Side-chain changes in a minibinder against a YdhG-like domain-containing protein

The starting design is a 76-residue minibinder that lays its first helix across the target, a YdhG-like domain-containing protein, while its second helix meets one of the target's loops. All structures and changes in binding described here are predicted by computation, not measured.

Target sequence: MAEGNHYSALVDEYISGFAPDVQVRLQVLRQIIREAAPNAEEKISYQMPTYAQHGNLVHFAAYKNHIGFYPAPSGIEAFRDELSVYKGAKGSVQFPLNQPLPEELIRRIVEFRVKENVEKAAEKKRKK

Starting binder sequence: SEQIQKNVEEAEQEFRDLMLIQLEMVEEPMNDIEADKGKVSPGEHRRRVRRLKALKRRNKAQGRRKLRRKLRAILQ

Predicted structure:
């Protein structure tokens, strides 16, 4: 089996610093990402949970009233229409804590980012 | 060398993407700090601002080190 996605104690520690209801929501987000990116490495970079496979895929962070989700500009652009109901910027989208996470949308975004990174890595190997 | 140039450009783009994330990451906590300004002492307010700015500098330095390491590996 590929040695890939495992729980990071540092991400456990990050999540443990929030209120219980926020922790539950962060664990749901974490699980969605791990299912969509089963071979990604889970770690802390830039003081936030980070997932990487052939480069960074996504990051997330919790704030006072929302979760910031960072699937890179390409992830934002590919799903612009479906993300239009949320506040966001070039490389970020905000999921308010007073609403359910859009779980299926998040899964699709992460899968898209995995496909991008895997295809780019495969292209680099063929050009050697 | 064409592949090397593509790998370098990719590493640099990843760094630029991370810098955009850092700008957004600082803005949200800074807004919270400013919203609480009247609810804490001026000294506590300044300490919170300094801490956030130090975090931003640390993350930027980490991003630069990661970029340098990637470039070194590509150019070997």
């Amino acid at each position: 089996m590929a040695e890939g996605n495992h729980y990071s104690a540092l991400v456990d520690e990050y999540i443990s610093g929030f209120a219980p209801d926020v922790q539950v929501r962060l664990q749901v987000l974490r699980q969605i990402i791990r299912e969509a990116a089963p071979n990604a490495e889970e770690k802390i970079s830039y003081q936030m949970p980070t997932y990487a496979q052939h480069g960074n895929l996504v990051h997330f962070a919790a704030y006072k009233n929302h979760i910031g989700f960072y699937p890179a500009p390409s992830g934002i652009e590919a799903f612009r229409d479906e993300l239009s109901v949320y506040k966001g910027a070039k490389g970020s989208v905000q999921f308010p804590l007073n609403q359910p996470l859009p779980e299926e949308l998040i899964r699709r975004i992460v899968e898209f980012r995995v496909k991008e990174n895997v295809e780019k890595a495969a292209e680099k190997k063929r050009k050697k | 060398s064409e592949q090397i140039q593509k790998n370098v450009e990719e590493a640099e783009q990843e760094f630029r993407d991370l810098m955009l994330i850092q700008l957004e990451m600082v803005e949200e906590p800074m807004n919270d700090i400013e919203a609480d300004k009247g609810k804490v002492s001026p000294g506590e307010h300044r300490r919170r601002v300094r801490r956030l700015k130090a975090l931003k500098r640390r993350n930027k330095a980490q991003g630069r080190r990661k970029l340098r390491r990637k470039l070194r590996a590509i150019l070997q």

Near the start of helix 1, binder Glu10 forms a salt bridge with Lys124 on a target helix. In the middle, binder Ile21 rests on the target's strand residues Met48, His59 and Tyr70, and binder Glu24 hydrogen-bonds to target Ser92. Farther along, binder Glu28, Pro29 and Asp32 meet the region around target Tyr63 and Lys64. Both binder helices touch the target loop carrying Tyr46 and Gln47. Each step changes the best binder so far, called the template.

Step 1. In simulations of the complex, the variant with E28S and N59F is predicted to bind less favorably than the template. In the template, binder Glu28 lies against target Tyr63 and His66 and hydrogen-bonds to target Gln94, while binder Asn59 touches target Tyr46. The variant cannot be placed reliably on the target, so contacts cannot assign the loss to either change. The starting design is retained.

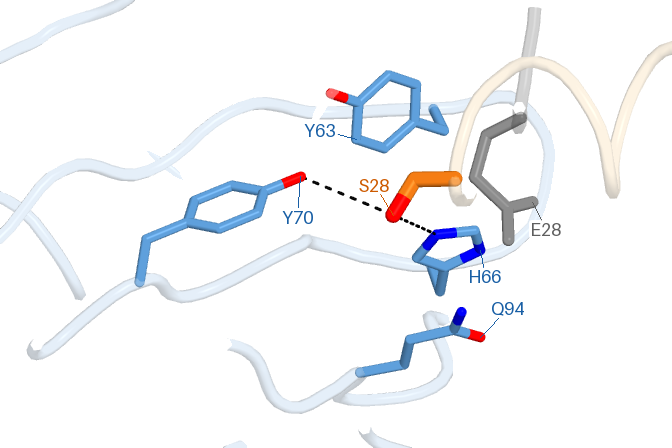
E28S is shown with the old side chain in gray, the new one in orange, and target Tyr63, His66, Tyr70 and Gln94 in blue. Only one of the repeated predictions is pictured each time, with dashes for its possible hydrogen bonds; a bond that most other predictions lack is treated as absent in the text.

Step 2. With E10F and E28S, the binder is predicted to bind more tightly. Binder Phe10 trades the salt bridge for packing against target Lys120, Glu123 and Lys124, whose side-chain carbons can support a ring. Binder Ser28 stays against target Tyr63 and hydrogen-bonds to target His66 instead of Gln94. Neither change is isolated, although the presence of E28S here points to N59F as the likelier problem in step 1. This variant becomes the template.

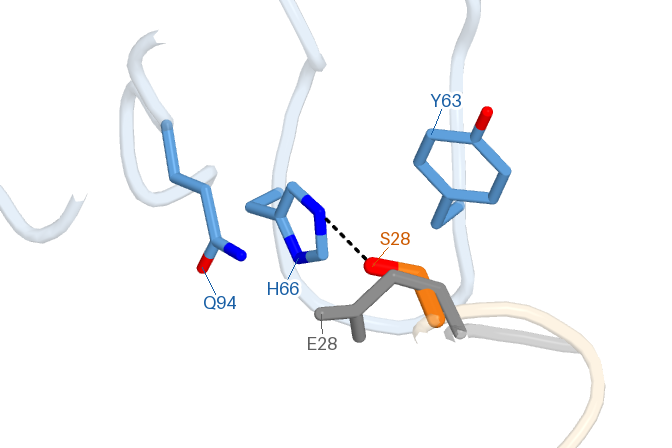
E28S is shown with target Tyr63, His66 and Gln94.

Step 3. The N59M variant is expected to bind the target worse. Binder Asn59 both touches target Tyr46 and hydrogen-bonds to its backbone, whereas methionine keeps only the packing. Binder Gln3 also loses contact with target Lys127. A small polar side chain probably suits this loop better than a hydrophobic one, and Asn59 stays.

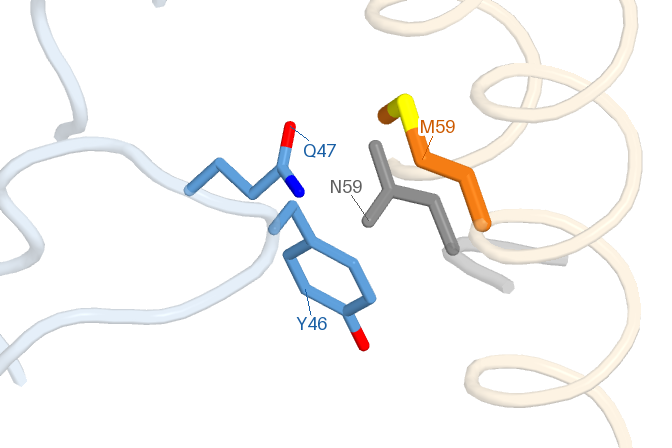
N59M is shown beside target Tyr46 and Gln47.

Step 4. The computed outcome of Q22V is a large gain in binding. Neither glutamine nor valine at binder position 22 holds a steady target contact in this comparison, so direct contacts do not explain the gain. Elsewhere, binder Gln3 leaves target Lys127 and hydrogen-bonds to the backbone of target Lys124, and the backbone of binder Met25 bonds to target Tyr63. A like-charge approach between binder Lys66 and target Lys43 disappears. The smaller side chain may let the binder settle more comfortably. Q22V is carried forward.

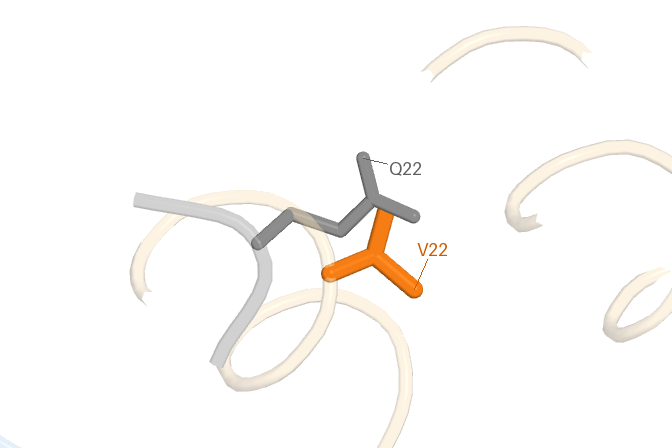
Q22V is shown with no target residue near enough to draw.

Step 5. In simulations, the N7D variant is predicted to bind less favorably than the template. Binder Asn7 rests against target Lys124, and aspartate turns that contact into a salt bridge. However, binder Gln3 loses its hydrogen bonds to the backbone of target Glu123 and Lys124, and binder Phe10 comes off Glu123. The new charge pair apparently does not repay these losses, and the change is dropped.

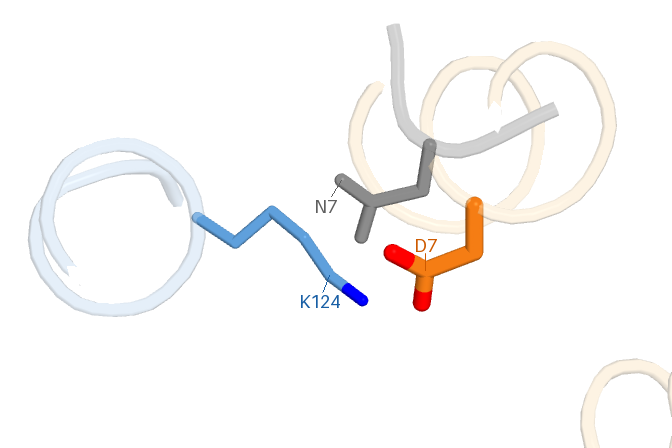
N7D is shown next to target Lys124.

Step 6. With S28N and L55F, the binder is predicted to bind far less tightly. Binder Asn28 keeps the serine's hydrogen bonds to target His66 and Gln94, adds one to target Tyr70 and touches target Tyr63. Binder Phe55 reaches target Tyr46 as well as Gln47. Meanwhile, binder Ile21 leaves Tyr70, and binder Met25 and Asn59 lose their hydrogen bonds to the target. One or both larger side chains may displace established contacts, and neither is kept.

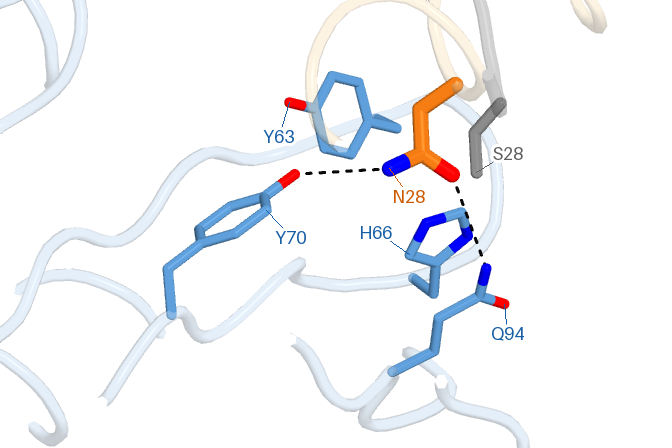
S28N is shown among target Tyr63, His66, Tyr70 and Gln94.

Step 7. The E2D variant is predicted to bind about as well as the template. Binder position 2 has no lasting target contact with either acid, which probably explains the tolerance. A distant salt bridge between binder Asp36 and target Lys64 is lost without evident cost. The template keeps Glu2.

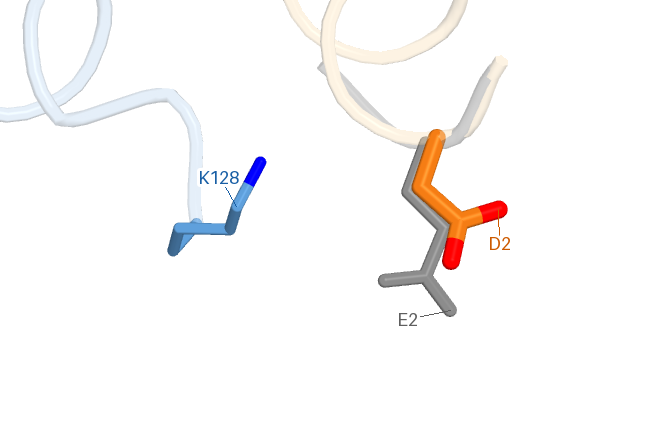
E2D is shown with target Lys128.

Step 8. The predicted outcome of N7Y with L18F is a large loss of binding. Binder Tyr7 stays against target Lys124 and adds a hydrogen bond to its backbone, while binder Phe18 touches target Tyr46 as leucine does. Binder Gln3 and Phe10 lose their contacts with target Glu123, and binder Asn59 loses its bond to the Tyr46 backbone. Added bulk at either site may be responsible. Both changes are discarded.

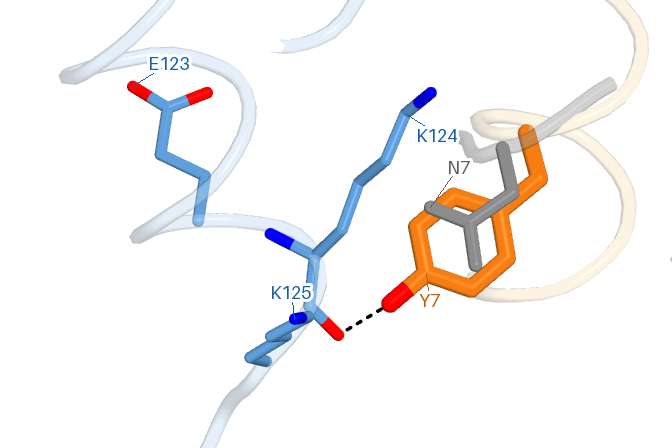
N7Y is shown beside target Glu123, Lys124 and Lys125.

Step 9. In simulations, the variant with K6D and E24D is computed to bind far less favorably than the template. Binder Glu24 fits against the target loop from Ala89 to Ser92, hydrogen-bonding to the backbone of Lys90, Gly91 and Ser92 and to the serine side chain. Aspartate, one carbon shorter, reaches only Ser92. Binder position 6 goes from grazing target Glu123 to a salt bridge with target Lys127, while binder Gln3 and Phe10 lose contacts nearby. The weakened hold on the loop is a plausible cause, though it is not isolated. The template stands.

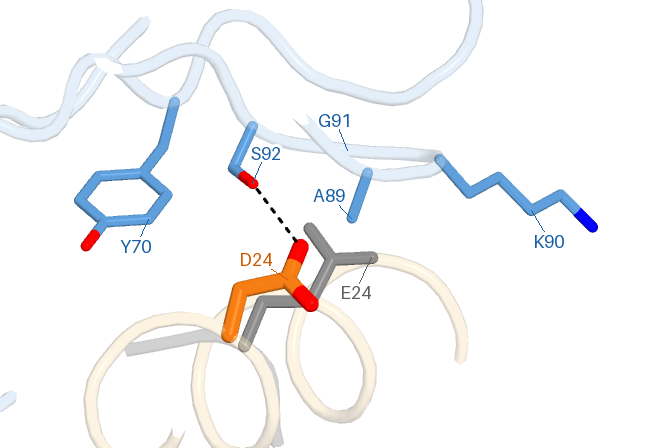
E24D is shown with target Tyr70, Ala89, Lys90, Gly91 and Ser92.

Step 10. With N59I, the binder is expected to bind far less tightly. Like methionine, isoleucine touches target Tyr46 but has no side-chain group to bond to its backbone. Binder Glu24 also loses its bond to target Lys90, and binder Gln3 and Phe10 disengage from target Glu123. This again suggests that binder position 59 favors a polar residue, and Asn59 is retained.

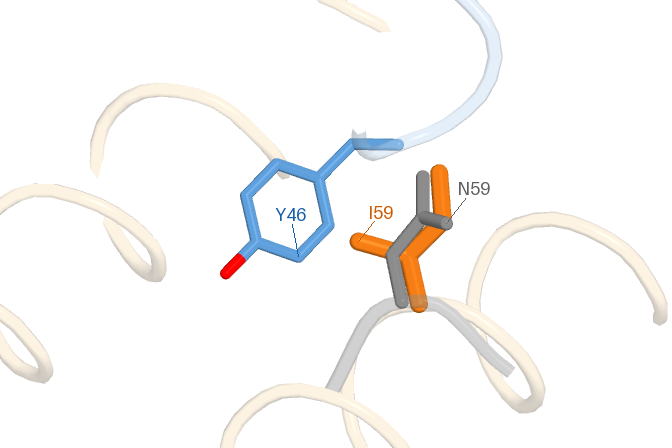
N59I is shown next to target Tyr46.

Step 11. The variant with N7D and L18D is computed to bind about as well as the template. Binder Asp7 makes no steady contact this time, and binder Gln3 and Phe10 suffer the same losses as in step 5. Binder Asp18 keeps the leucine's contact with target Tyr46 and adds a hydrogen bond, while binder Met19 and Val22 also come against that ring. These gains may offset the cost of N7D. Neither change is adopted.

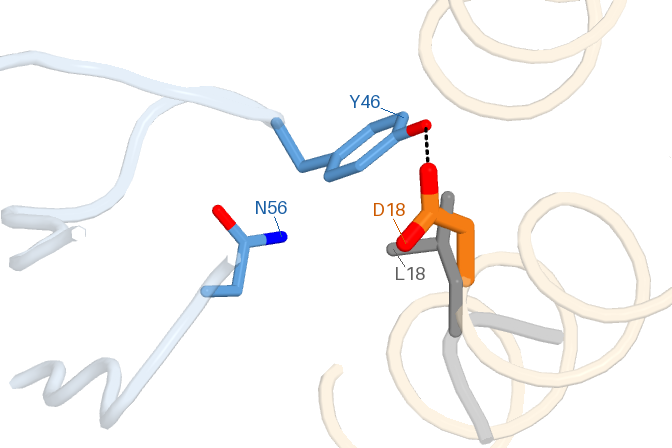
L18D is shown with target Tyr46 and Asn56.

Step 12. The modelled outcome of L20T with G63I is a gain in binding. Binder Thr20 touches target Lys90 as leucine does, and binder Ile63 packs against target Tyr46, which glycine hardly reaches. Binder Val22 also meets Tyr46, and binder Ile21 gains target His59 and Ala72. The added packing may outweigh the lost hydrogen bonds from binder Ser28 to target Gln94 and from binder Asn59 to the Tyr46 backbone. Both changes enter the template, their separate contributions unknown.

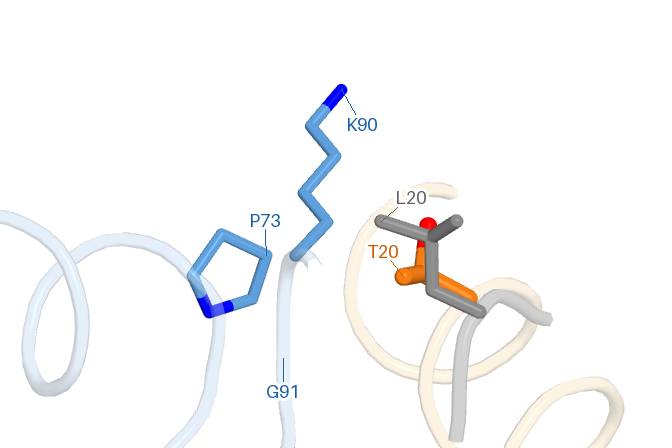
L20T is shown beside target Pro73, Lys90 and Gly91.

Step 13. In simulations, the variant with Q3S and D17Y is predicted to bind far less favorably than the template. Binder Asp17 touches only target Pro73, whereas tyrosine also reaches target Asn56, His59 and Ala72 and hydrogen-bonds to the histidine. Binder Ile21 loses Ala72 and binder Thr20 loses target Lys90, so the ring may compete with its neighbors for space. Binder Ser3 gives up the glutamine's contact with target Arg126 and only brushes target Lys127, which could also contribute. Neither change is kept.

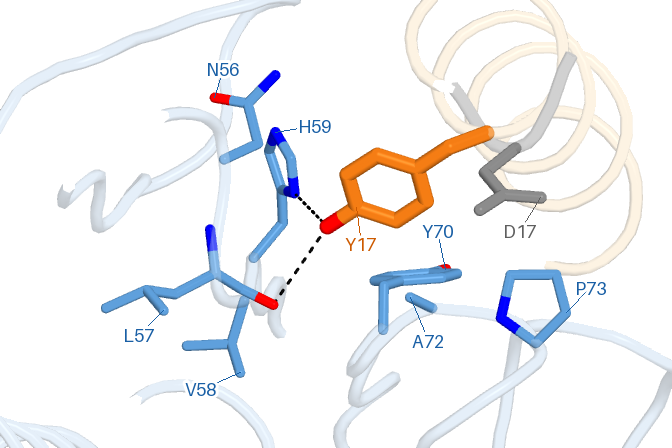
D17Y is shown with target residues including Asn56, His59, Tyr70, Ala72 and Pro73.

Step 14. With F10L, the binder is predicted to bind about as tightly. Binder Phe10 lies against target Glu123 and Lys124, while leucine lies against target Lys120 and Lys124, with binder Lys6 taking up the Glu123 contact. An aromatic ring seems unnecessary here. The template keeps Phe10.

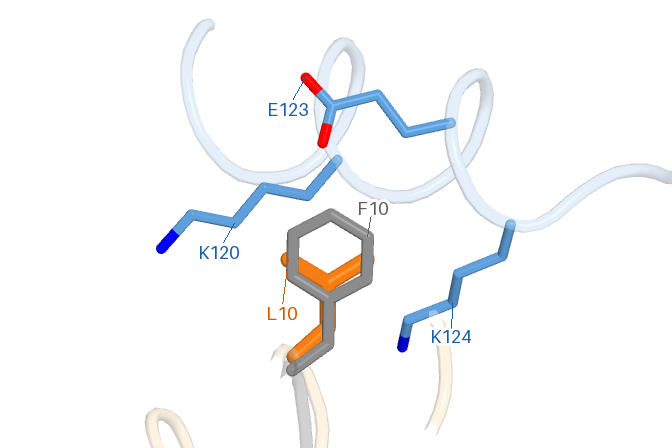
F10L is shown with target Lys120, Glu123 and Lys124.

Step 15. The R58K variant is expected to bind about as well as the template. Binder Arg58 only skims target Gln47, and lysine keeps the positive charge without any steady contact. Little appears to depend on this exchange, and Arg58 stays.

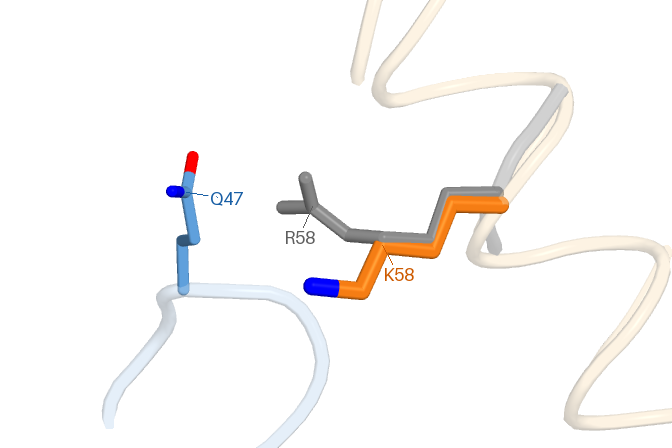
R58K is shown near target Gln47.

Step 16. The computed outcome of P29K is a gain in binding. Binder Lys29 makes less contact with target Tyr63 than proline does. Binder Glu24 shifts its packing from target Lys90 to Gly91 and binder Asn59 gains a hydrogen bond to target Gln47, while binder Met25 and Ser28 lose bonds to target Tyr63 and His66, respectively. These mixed shifts do not clearly explain the gain. Proline interrupts helical hydrogen bonding, so its removal may benefit helix 1 itself. P29K joins the template.

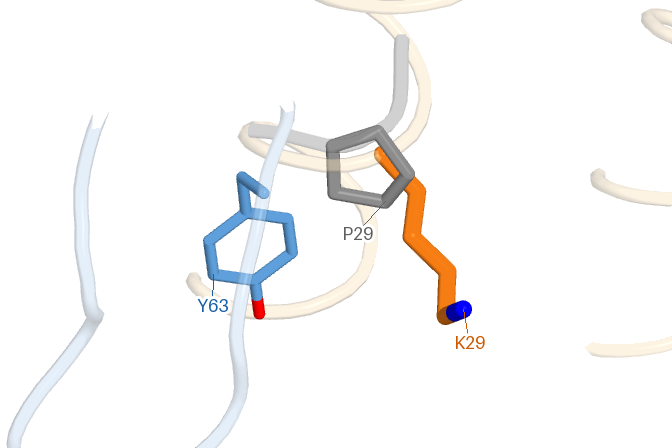
P29K is shown beside target Tyr63.

Step 17. In simulations, the variant with Q3E and F10D is predicted to bind about as favorably as the template. Binder Glu3 gives up the glutamine's bonds to the backbone of target Glu123 and Lys124 and only grazes target Lys128. Binder Asp10 replaces the ring's packing with salt bridges to target Lys120 and Lys124. Charge pairing may compensate for the lost contacts, although the two effects cannot be separated. The template is unchanged.

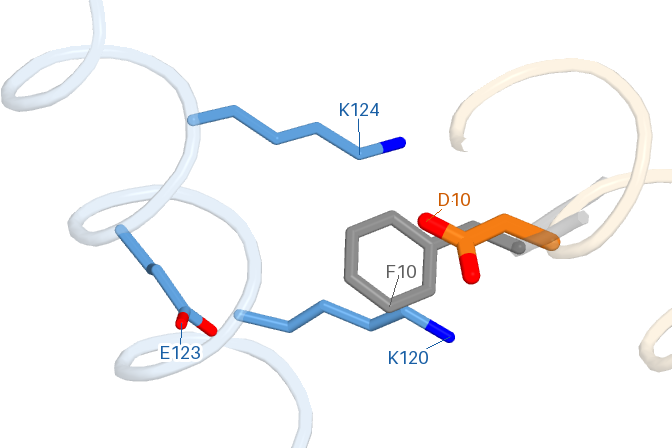
F10D is shown with target Lys120, Glu123 and Lys124.

Step 18. With L18D and E34M, the binder is expected to bind about as tightly. Binder Asp18 again keeps the packing against target Tyr46 and adds a hydrogen bond, while binder position 34 has no steady contact before or after. The new bond may merely balance the cost of taking a charged group partly out of water. Neither change is carried forward.

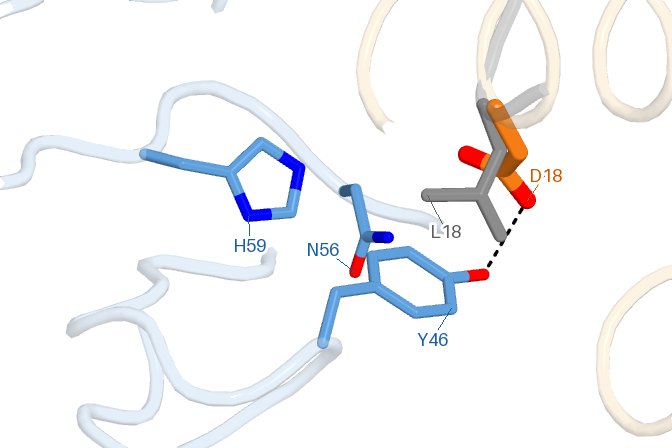
L18D is shown with target Tyr46, Asn56 and His59.

Step 19. The L55K variant is predicted to bind about as well as the template. Both side chains rest against target Gln47, the lysine's carbon chain probably standing in for leucine. The template keeps Leu55.

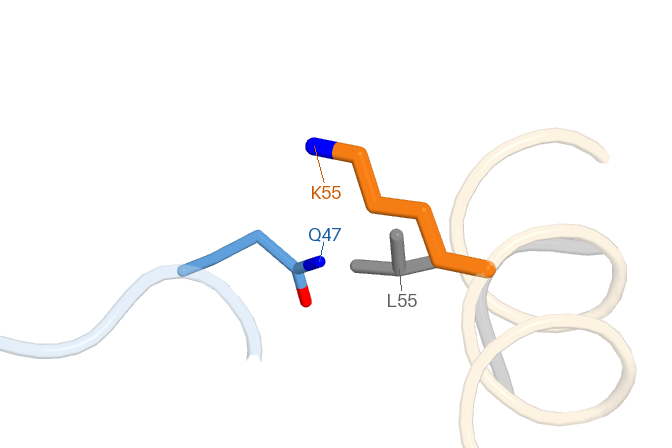
L55K is shown next to target Gln47.

The best design is the template from step 16, which differs from the start by E10F, L20T, Q22V, E28S, P29K and G63I. It is predicted to bind far better than the starting design, and its interface is modelled with confidence.

Final binder sequence: SEQIQKNVEFAEQEFRDLMTIVLEMVESKMNDIEADKGKVSPGEHRRRVRRLKALKRRNKAQIRRKLRRKLRAILQ

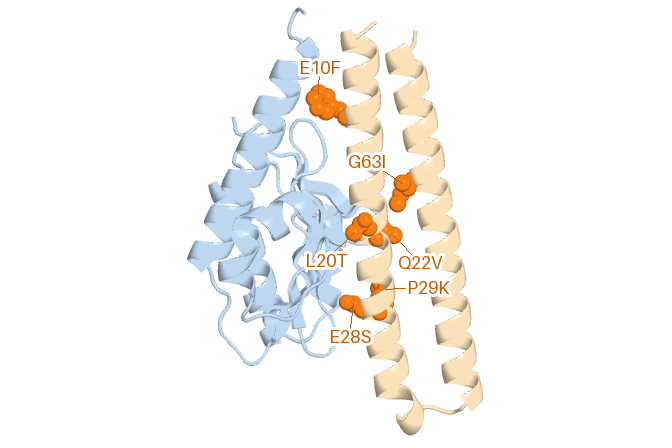
The whole final complex is shown with the target in pale blue, the binder in pale orange, and the side chains that differ from the start as orange spheres.

Against this target, the predictions favor an interface carried by the middle of helix 1. Hydrophobic binder residues Ile21 and Met25 cover target Met48, His59, Tyr70 and Ala72, and binder Glu24 has the length to hydrogen-bond along the target backbone from Lys90 to Ser92. On the same helix, valine is strongly preferred to glutamine at position 22, and lysine is preferred to proline at 29. Target Tyr46 is surrounded by binder Leu18, Val22, Asn59, Gln62 and Ile63. Within that largely nonpolar group, position 59 favors polar asparagine, which hydrogen-bonds to target Gln47 in the final design.

The edges allow more choice. Binder position 10, facing target Lys120 and Lys124, accepts phenylalanine or leucine, and also aspartate when paired with Q3E. Binder position 18 accepts aspartate in both pairings tried, and positions 2, 55 and 58 tolerate aspartate, lysine and lysine, respectively. The predictions disfavor hydrophobic replacements for binder Asn59, and N7D on its own. Paired changes also argue, less certainly, against shortening binder Glu24 or enlarging the side chains at binder positions 7, 17, 18, 28 and 55, where local packing is kept or extended while established contacts elsewhere are lost.